The target is a DUF4265 domain-containing protein from Neisseria.

Target sequence: MKSKLTVVYYDLESNIAEEILSGNIMPDGNFLIQEIPLFAPNLALNDIVAIEREDKMLFFDHLIKASGNTTINIVVLDHFPKDLLAAIEEHSGKIRKNGENYLSVNFPPKKYNSDLKGILNRYEEANILSYREACLGFS

Starting nanobody, numbered sequentially along the chain: QVQLAESGGGLVQPGGSLRLSCSASGGITGKALVGWYRQAPGKQRELVASINSYGDSGTNYADSVKGRFTISRDNVEKRVYLEMNNLKPEDTAVYYCNAAKRRTQYWGQGTQVTVSS

Here is the predicted structure of the unmutated complex.
């Protein structure tokens, strides 16, 4: 059953914030996340989570089963490099954009590795982008 | 219904260690989103560590404390801990525990940590 999950998290300015994620309520009552998280840390596409209902809203309660996917958040400071895009695609990464200068990337298990980290670190050190490992999956 | 209590603060020399504890009356901190904030005199309160509702795997740290501080949860005792190692004078502050359950936040009254020779 298609539904929306509200995730409460601490944002980078030390404030409580909310993110809404699409997904499905499973037959056992848990929630399958079917959207790449943009901001909420420690969650990834296809994670299965327990929920609490309040009023007409579903709230994240706790992780039941990790998908093993990795979520990387990227803030574009100058431009999005073409060789980074190619590397993301080569490693089976899937991009979800939020505006022109923010994106979240999902990598399947074992696809986010030291080669990708090296590319990201070089561009971060050059002030081309900033990135965060929001959820590290299975390596 | 949730009231938080911090403990474990005190005076310690540079390089020393302290372990802060946060508990809730009624024992409900076992699954909440929990964060440790600190506030030095004249400064804004800052989040230094947080732990999500899935145990130790959901932790995050401020750059200024990464590698020195460890947040953890004991689901049996229903407590959240902040292990602070290699303490520096810059870590001197009142440390506050915050818990968030759905859209409600709870704060403790704070515990003083002083790092001084």

All structures and binding outcomes here are computed predictions, and none is an experimental measurement.

## Candidate 1: K101A

The substitution K101A, in the binder's CDR3, is predicted to weaken binding. Lysine forms salt bridges with target E52 and D61, whereas alanine makes no lasting contact. This acidic patch probably needs a polar partner that can reach it. The starting design remains the parent sequence.

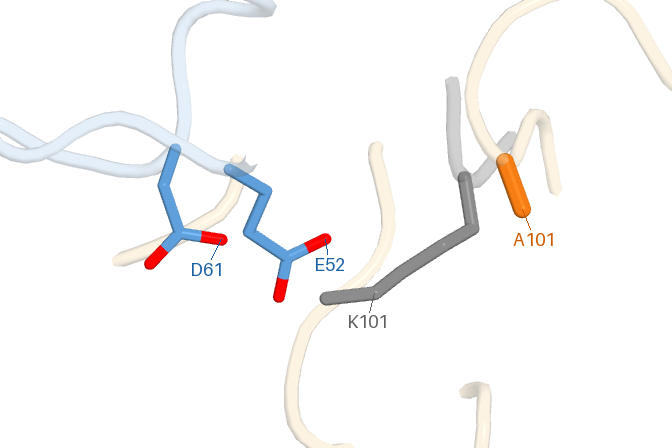
K101A beside target E52 and D61, with the old side chain in gray, the new one in orange and target residues in blue, as in all close-ups. In every panel, a dashed line is a polar contact in that particular model; the text counts only contacts that most of the models share.

## Candidate 2: A99N

With A99N in CDR3, the design ranks far worse. Both alanine and asparagine only graze target Y10, and binder K31 gains a contact with target H62. These contacts do not explain the drop.

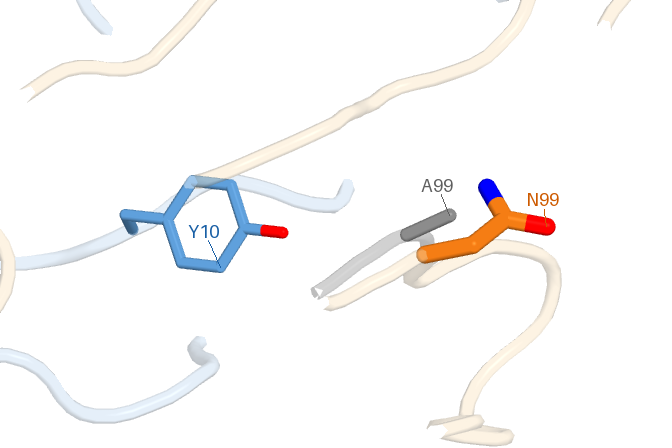
A99N near target Y10.

## Candidate 3: V34P, S57Y, N98D

Combining V34P in CDR1, S57Y in CDR2 and N98D in CDR3 is strongly disfavored by the calculation. In the parent, binder N98 lies against target Y10 and hydrogen-bonds to it, V34 brushes the same tyrosine, and S57 has no stable contact. The variant cannot be placed reliably on the target. A new charge or a proline may disturb the fit around Y10, but the effects cannot be separated.

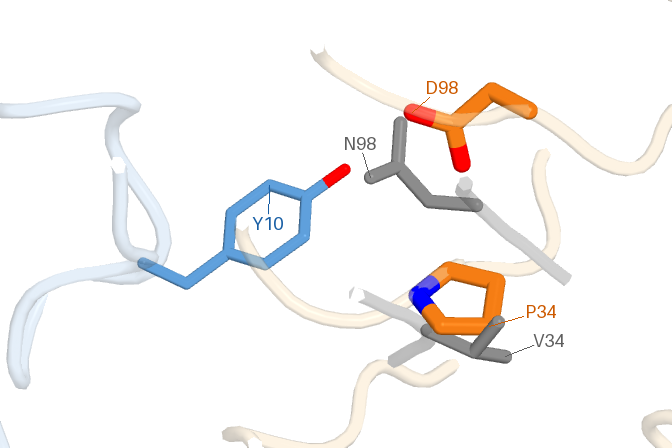
N98D and V34P around target Y10.

## Candidate 4: R103V

R103V, in CDR3, is predicted to bind far worse. Arginine rests against target E18, M57 and F59 and forms a salt bridge with E18. With valine, the binding position becomes uncertain. A short, branched side chain probably supplies neither the reach nor the charge that suits this site.

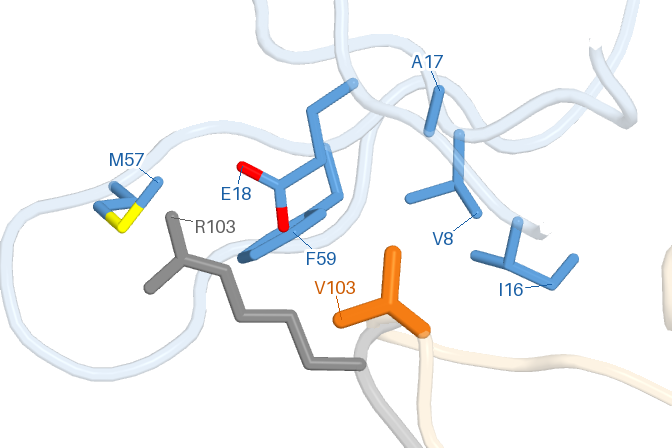
R103V laid onto the parent's pose, with target V8, I16, A17, E18, M57 and F59.

## Candidate 5: Y54G

The modelled interaction gets stronger with Y54G in CDR2. Tyrosine and glycine alike have only marginal contact with target H62, so no new bond accounts for the gain. Removing the ring may give the loop room or flexibility. Y54G joins the parent sequence.

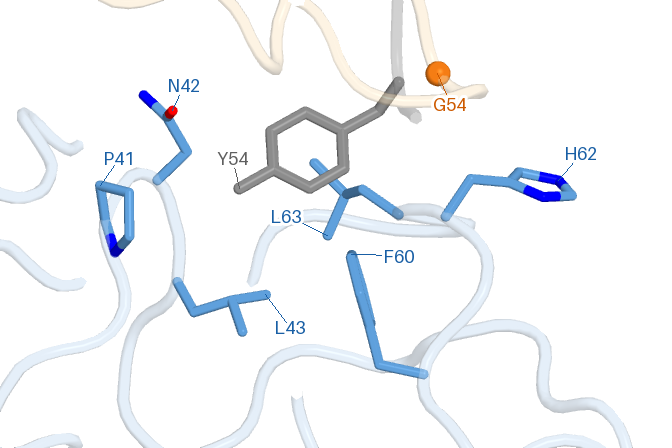
Y54G with target P41, N42, L43, F60, H62 and L63.

## Candidate 6: K101H

K101H, in CDR3, ranks better than the parent. The salt bridges to target E52 and D61 give way to a histidine hydrogen bond with E52. Taken with the alanine result, this suggests that a polar link to E52 matters more than a full positive charge. The parent sequence now carries Y54G and K101H.

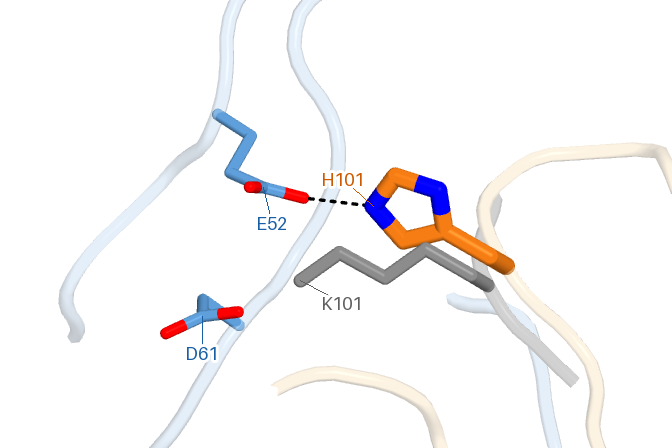
K101H beside target E52 and D61.

## Candidate 7: S53G

For S53G in CDR2, the modelled interaction gets much weaker. Serine hydrogen-bonds to target D61, including its backbone, and to H62, while glycine hardly reaches either. Binder K31 gains a salt bridge with target E52, but in this sequence that apparently cannot offset the lost bonds.

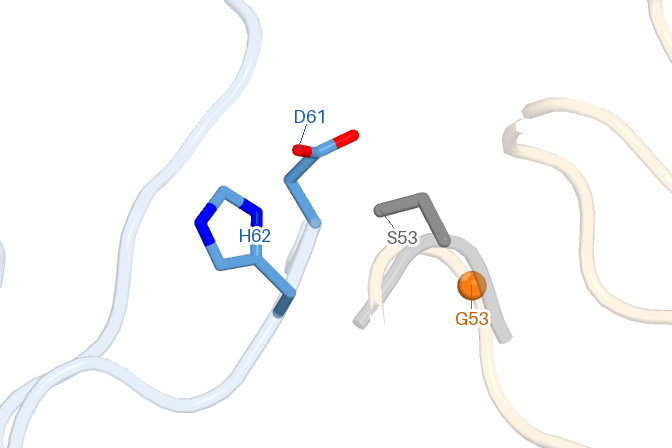
S53G next to target D61 and H62.

## Candidate 8: G35L, S50R, G54S

A design with G35L in CDR1 and S50R and G54S in CDR2 ranks far worse. In the parent, the backbone of binder G35 hydrogen-bonds to target Y10, S50 sits against that tyrosine, and G54 skims target H62. No dependable binding arrangement emerges for the variant. Larger side chains may crowd Y10, though no single substitution can be blamed.

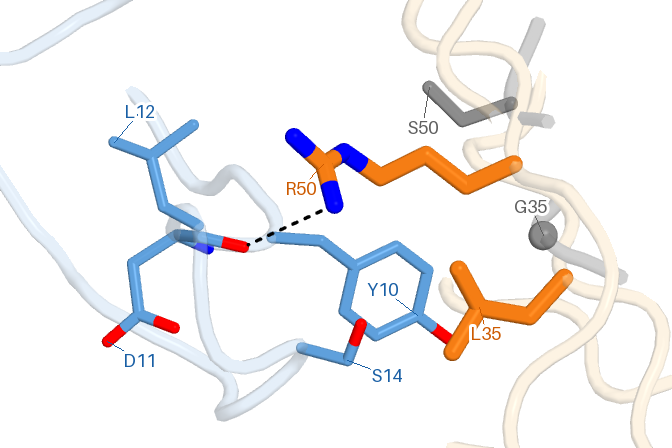
S50R and G35L with target Y10, D11, L12 and S14.

## Candidate 9: K31R

K31R, in CDR1, leaves predicted binding about the same. Lysine and arginine both make only slight contact with target E52 and D61, which fits a peripheral position that accepts either basic residue. The parent keeps K31.

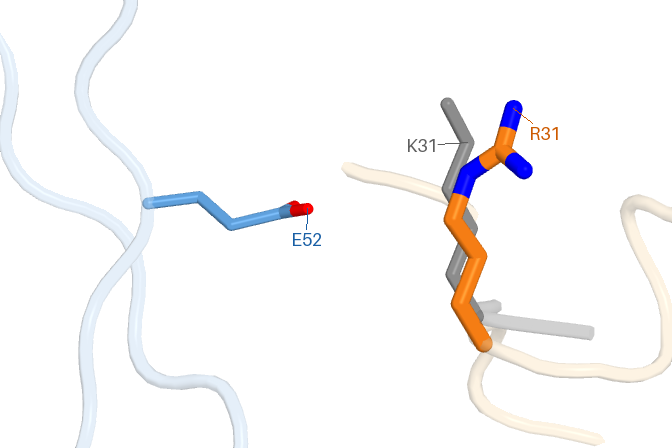
K31R near target E52.

## Candidate 10: R103M

The CDR3 substitution R103M is predicted to bind worse. Methionine contacts target V8, I16 and E18, but lacks arginine's salt bridge to E18 and its packing with M57 and F59. The penalty is milder than for valine, suggesting that a long side chain preserves part of the fit and that the charge adds to it.

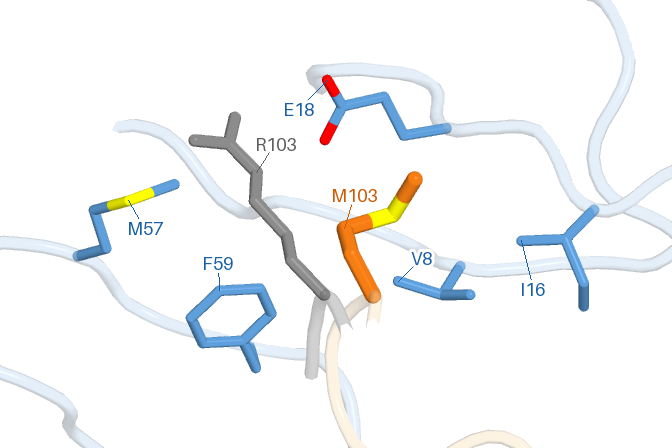
R103M among target V8, I16, E18, M57 and F59.

## Candidate 11: S53D, S57G, N98Y

Together, S53D and S57G in CDR2 and N98Y in CDR3 are predicted to weaken binding greatly. The parent uses binder S53 to hydrogen-bond with target D61 and H62, and N98 to hold target Y10, while S57 lightly touches target N42 and L63. Where the variant sits is unclear. Aspartate could repel D61 and tyrosine could crowd Y10, but neither is tested alone.

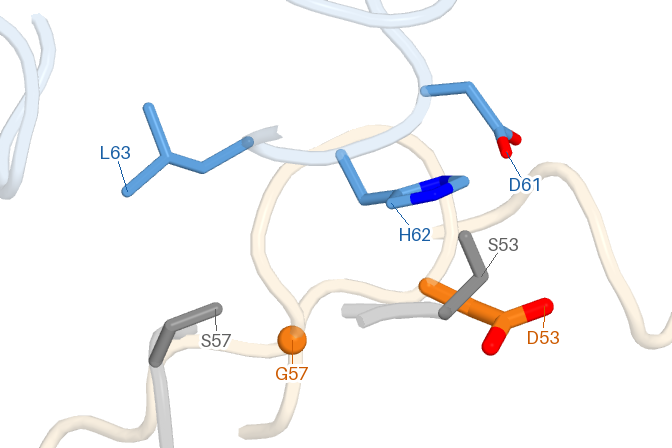
S53D and S57G laid onto the parent's pose, with target D61, H62 and L63.

## Candidate 12: I28P, A32G, S53G

The combination of I28P and A32G in CDR1 with S53G in CDR2 is favored by the calculation. Binder positions 28 and 32 make no sustained target contact before or after. Position 53 trades serine's hydrogen bonds to target D61 and H62 for a backbone-to-backbone bond with target L63. Binder N52 now nestles against target N42 and hydrogen-bonds to it, and binder G55 bonds to the N42 backbone. Binder T59 loses its backbone hydrogen bond to N42.

S53G alone ranks far worse on the same parent, so one or both CDR1 substitutions change its effect, perhaps by letting CDR2 settle differently. All three join the parent sequence.

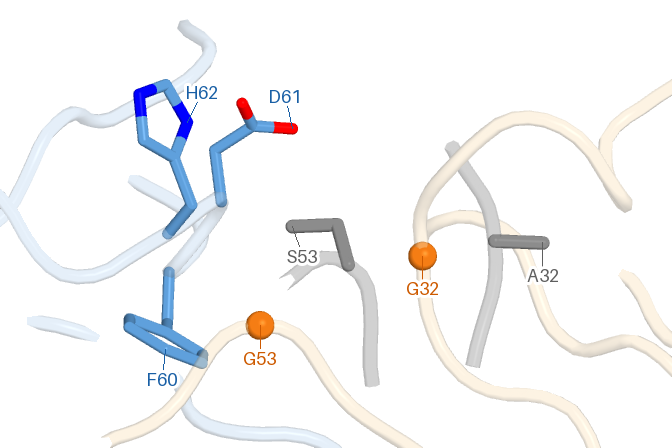
S53G and A32G with target F60, D61 and H62, the old binder laid onto the new pose.

## Candidate 13: G55T

G55T, in CDR2, ranks far worse. Glycine hydrogen-bonds through its backbone to target N42, whereas threonine keeps no consistent contact. Binder N52 leaves N42 for target F60 and the V8 backbone, G53 loses its bond to target L63, and T59 regains its bond to N42. The loop may need a backbone shape that a branched residue adopts poorly.

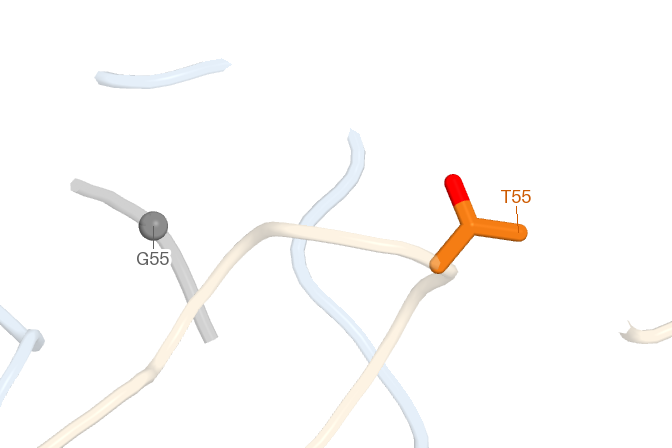
G55T, with the old binder laid onto the new pose and no target residue close enough to draw.

## Candidate 14: G53A

The modelled interaction gets weaker with G53A in CDR2. Alanine leans against target D61 and H62 in place of glycine's backbone bond to L63. Binder N52 and G55 lose their links to target N42, while T59 picks one up. Even a methyl group seems enough to upset this loop arrangement.

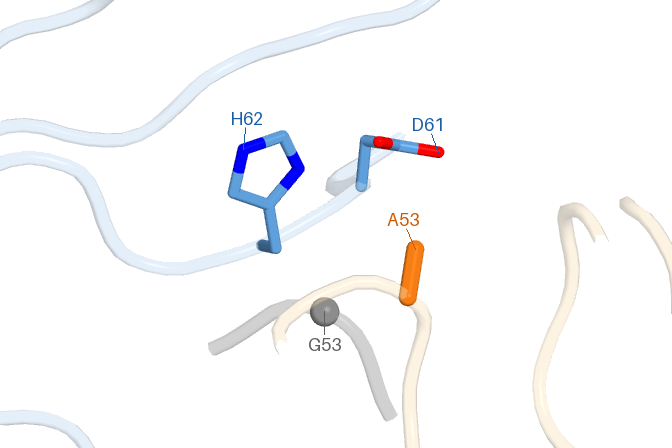
G53A with target D61 and H62, the old binder laid onto the new pose.

## Candidate 15: G53P

G53P, at the same CDR2 position, is predicted to bind far worse. Proline contacts target F60 and D61, but the backbone bond to L63 disappears, as do the links from binder N52 and G55 to target N42. Proline has a constrained backbone and no amide hydrogen, which may explain why it costs more than alanine.

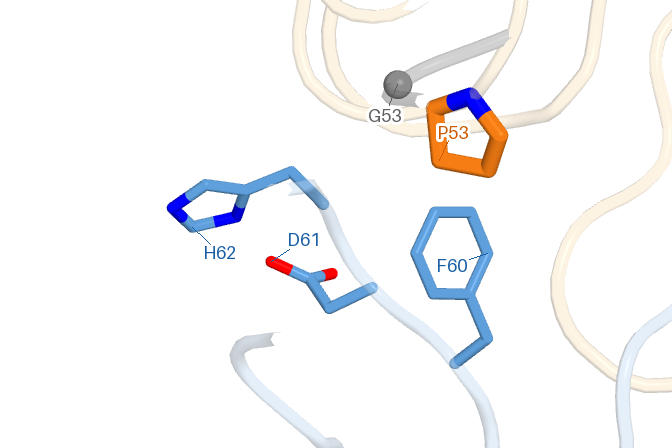
G53P beside target F60, D61 and H62.

## Candidate 16: T59K

The calculation strongly disfavors T59K in CDR2. Threonine only grazes target N42, and lysine gains a backbone hydrogen bond to it. However, binder N52 shifts from N42 to target F60, and G53 loses its bond to target L63. The new bond appears to come at the expense of the wider CDR2 fit.

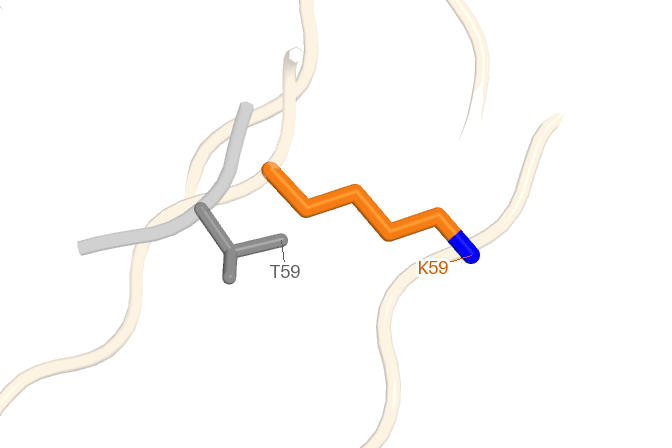
T59K, with no target residue close enough to draw.

## Final design and what the predictions favor

The best design is candidate 12, which carries I28P, A32G, S53G, Y54G and K101H. It ranks far better than the start, and its interface is predicted with confidence.

Final sequence: QVQLAESGGGLVQPGGSLRLSCSASGGPTGKGLVGWYRQAPGKQRELVASINGGGDSGTNYADSVKGRFTISRDNVEKRVYLEMNNLKPEDTAVYYCNAAHRRTQYWGQGTQVTVSS

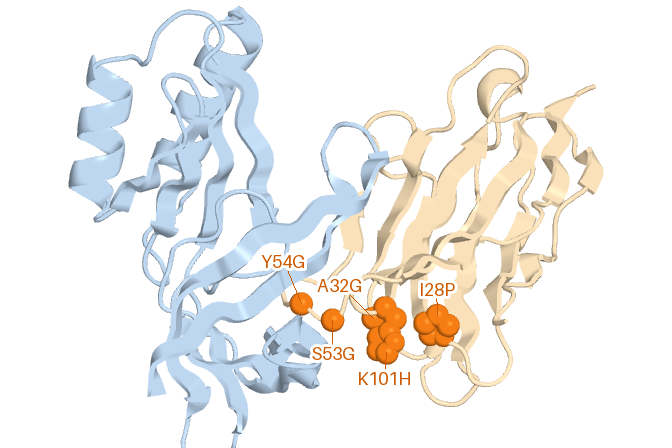
The final complex, with the target in pale blue, the binder in pale orange and the side chains that differ from the start as orange spheres.

The predictions favor a close fit around target Y10, formed by binder L33, G35, Y37, L47, S50 and N98, with framework Y37 and L47 also holding target S14. Keeping G35 and S50 small and retaining A99 and the neutral, polar N98 is the cautious choice, although of these only A99 is varied alone.

In CDR3, the target's acidic strands favor polar and basic partners. Binder H101 hydrogen-bonds to target E52, R102 pairs with target E52 and E54, and R103 combines a salt bridge to target E18 with packing against M57 and F59. Alanine at 101 and valine or methionine at 103 are disfavored.

In CDR2, the predictions favor glycines at 53 to 55, with G53 supported only alongside the CDR1 pair P28 and G32. Binder G53 bonds to the backbone of target L63, while binder N52, G55, D56 and framework N60 gather around target N42. Avoid alanine or proline at 53, threonine at 55 and lysine at 59, each of which disrupts this modelled network.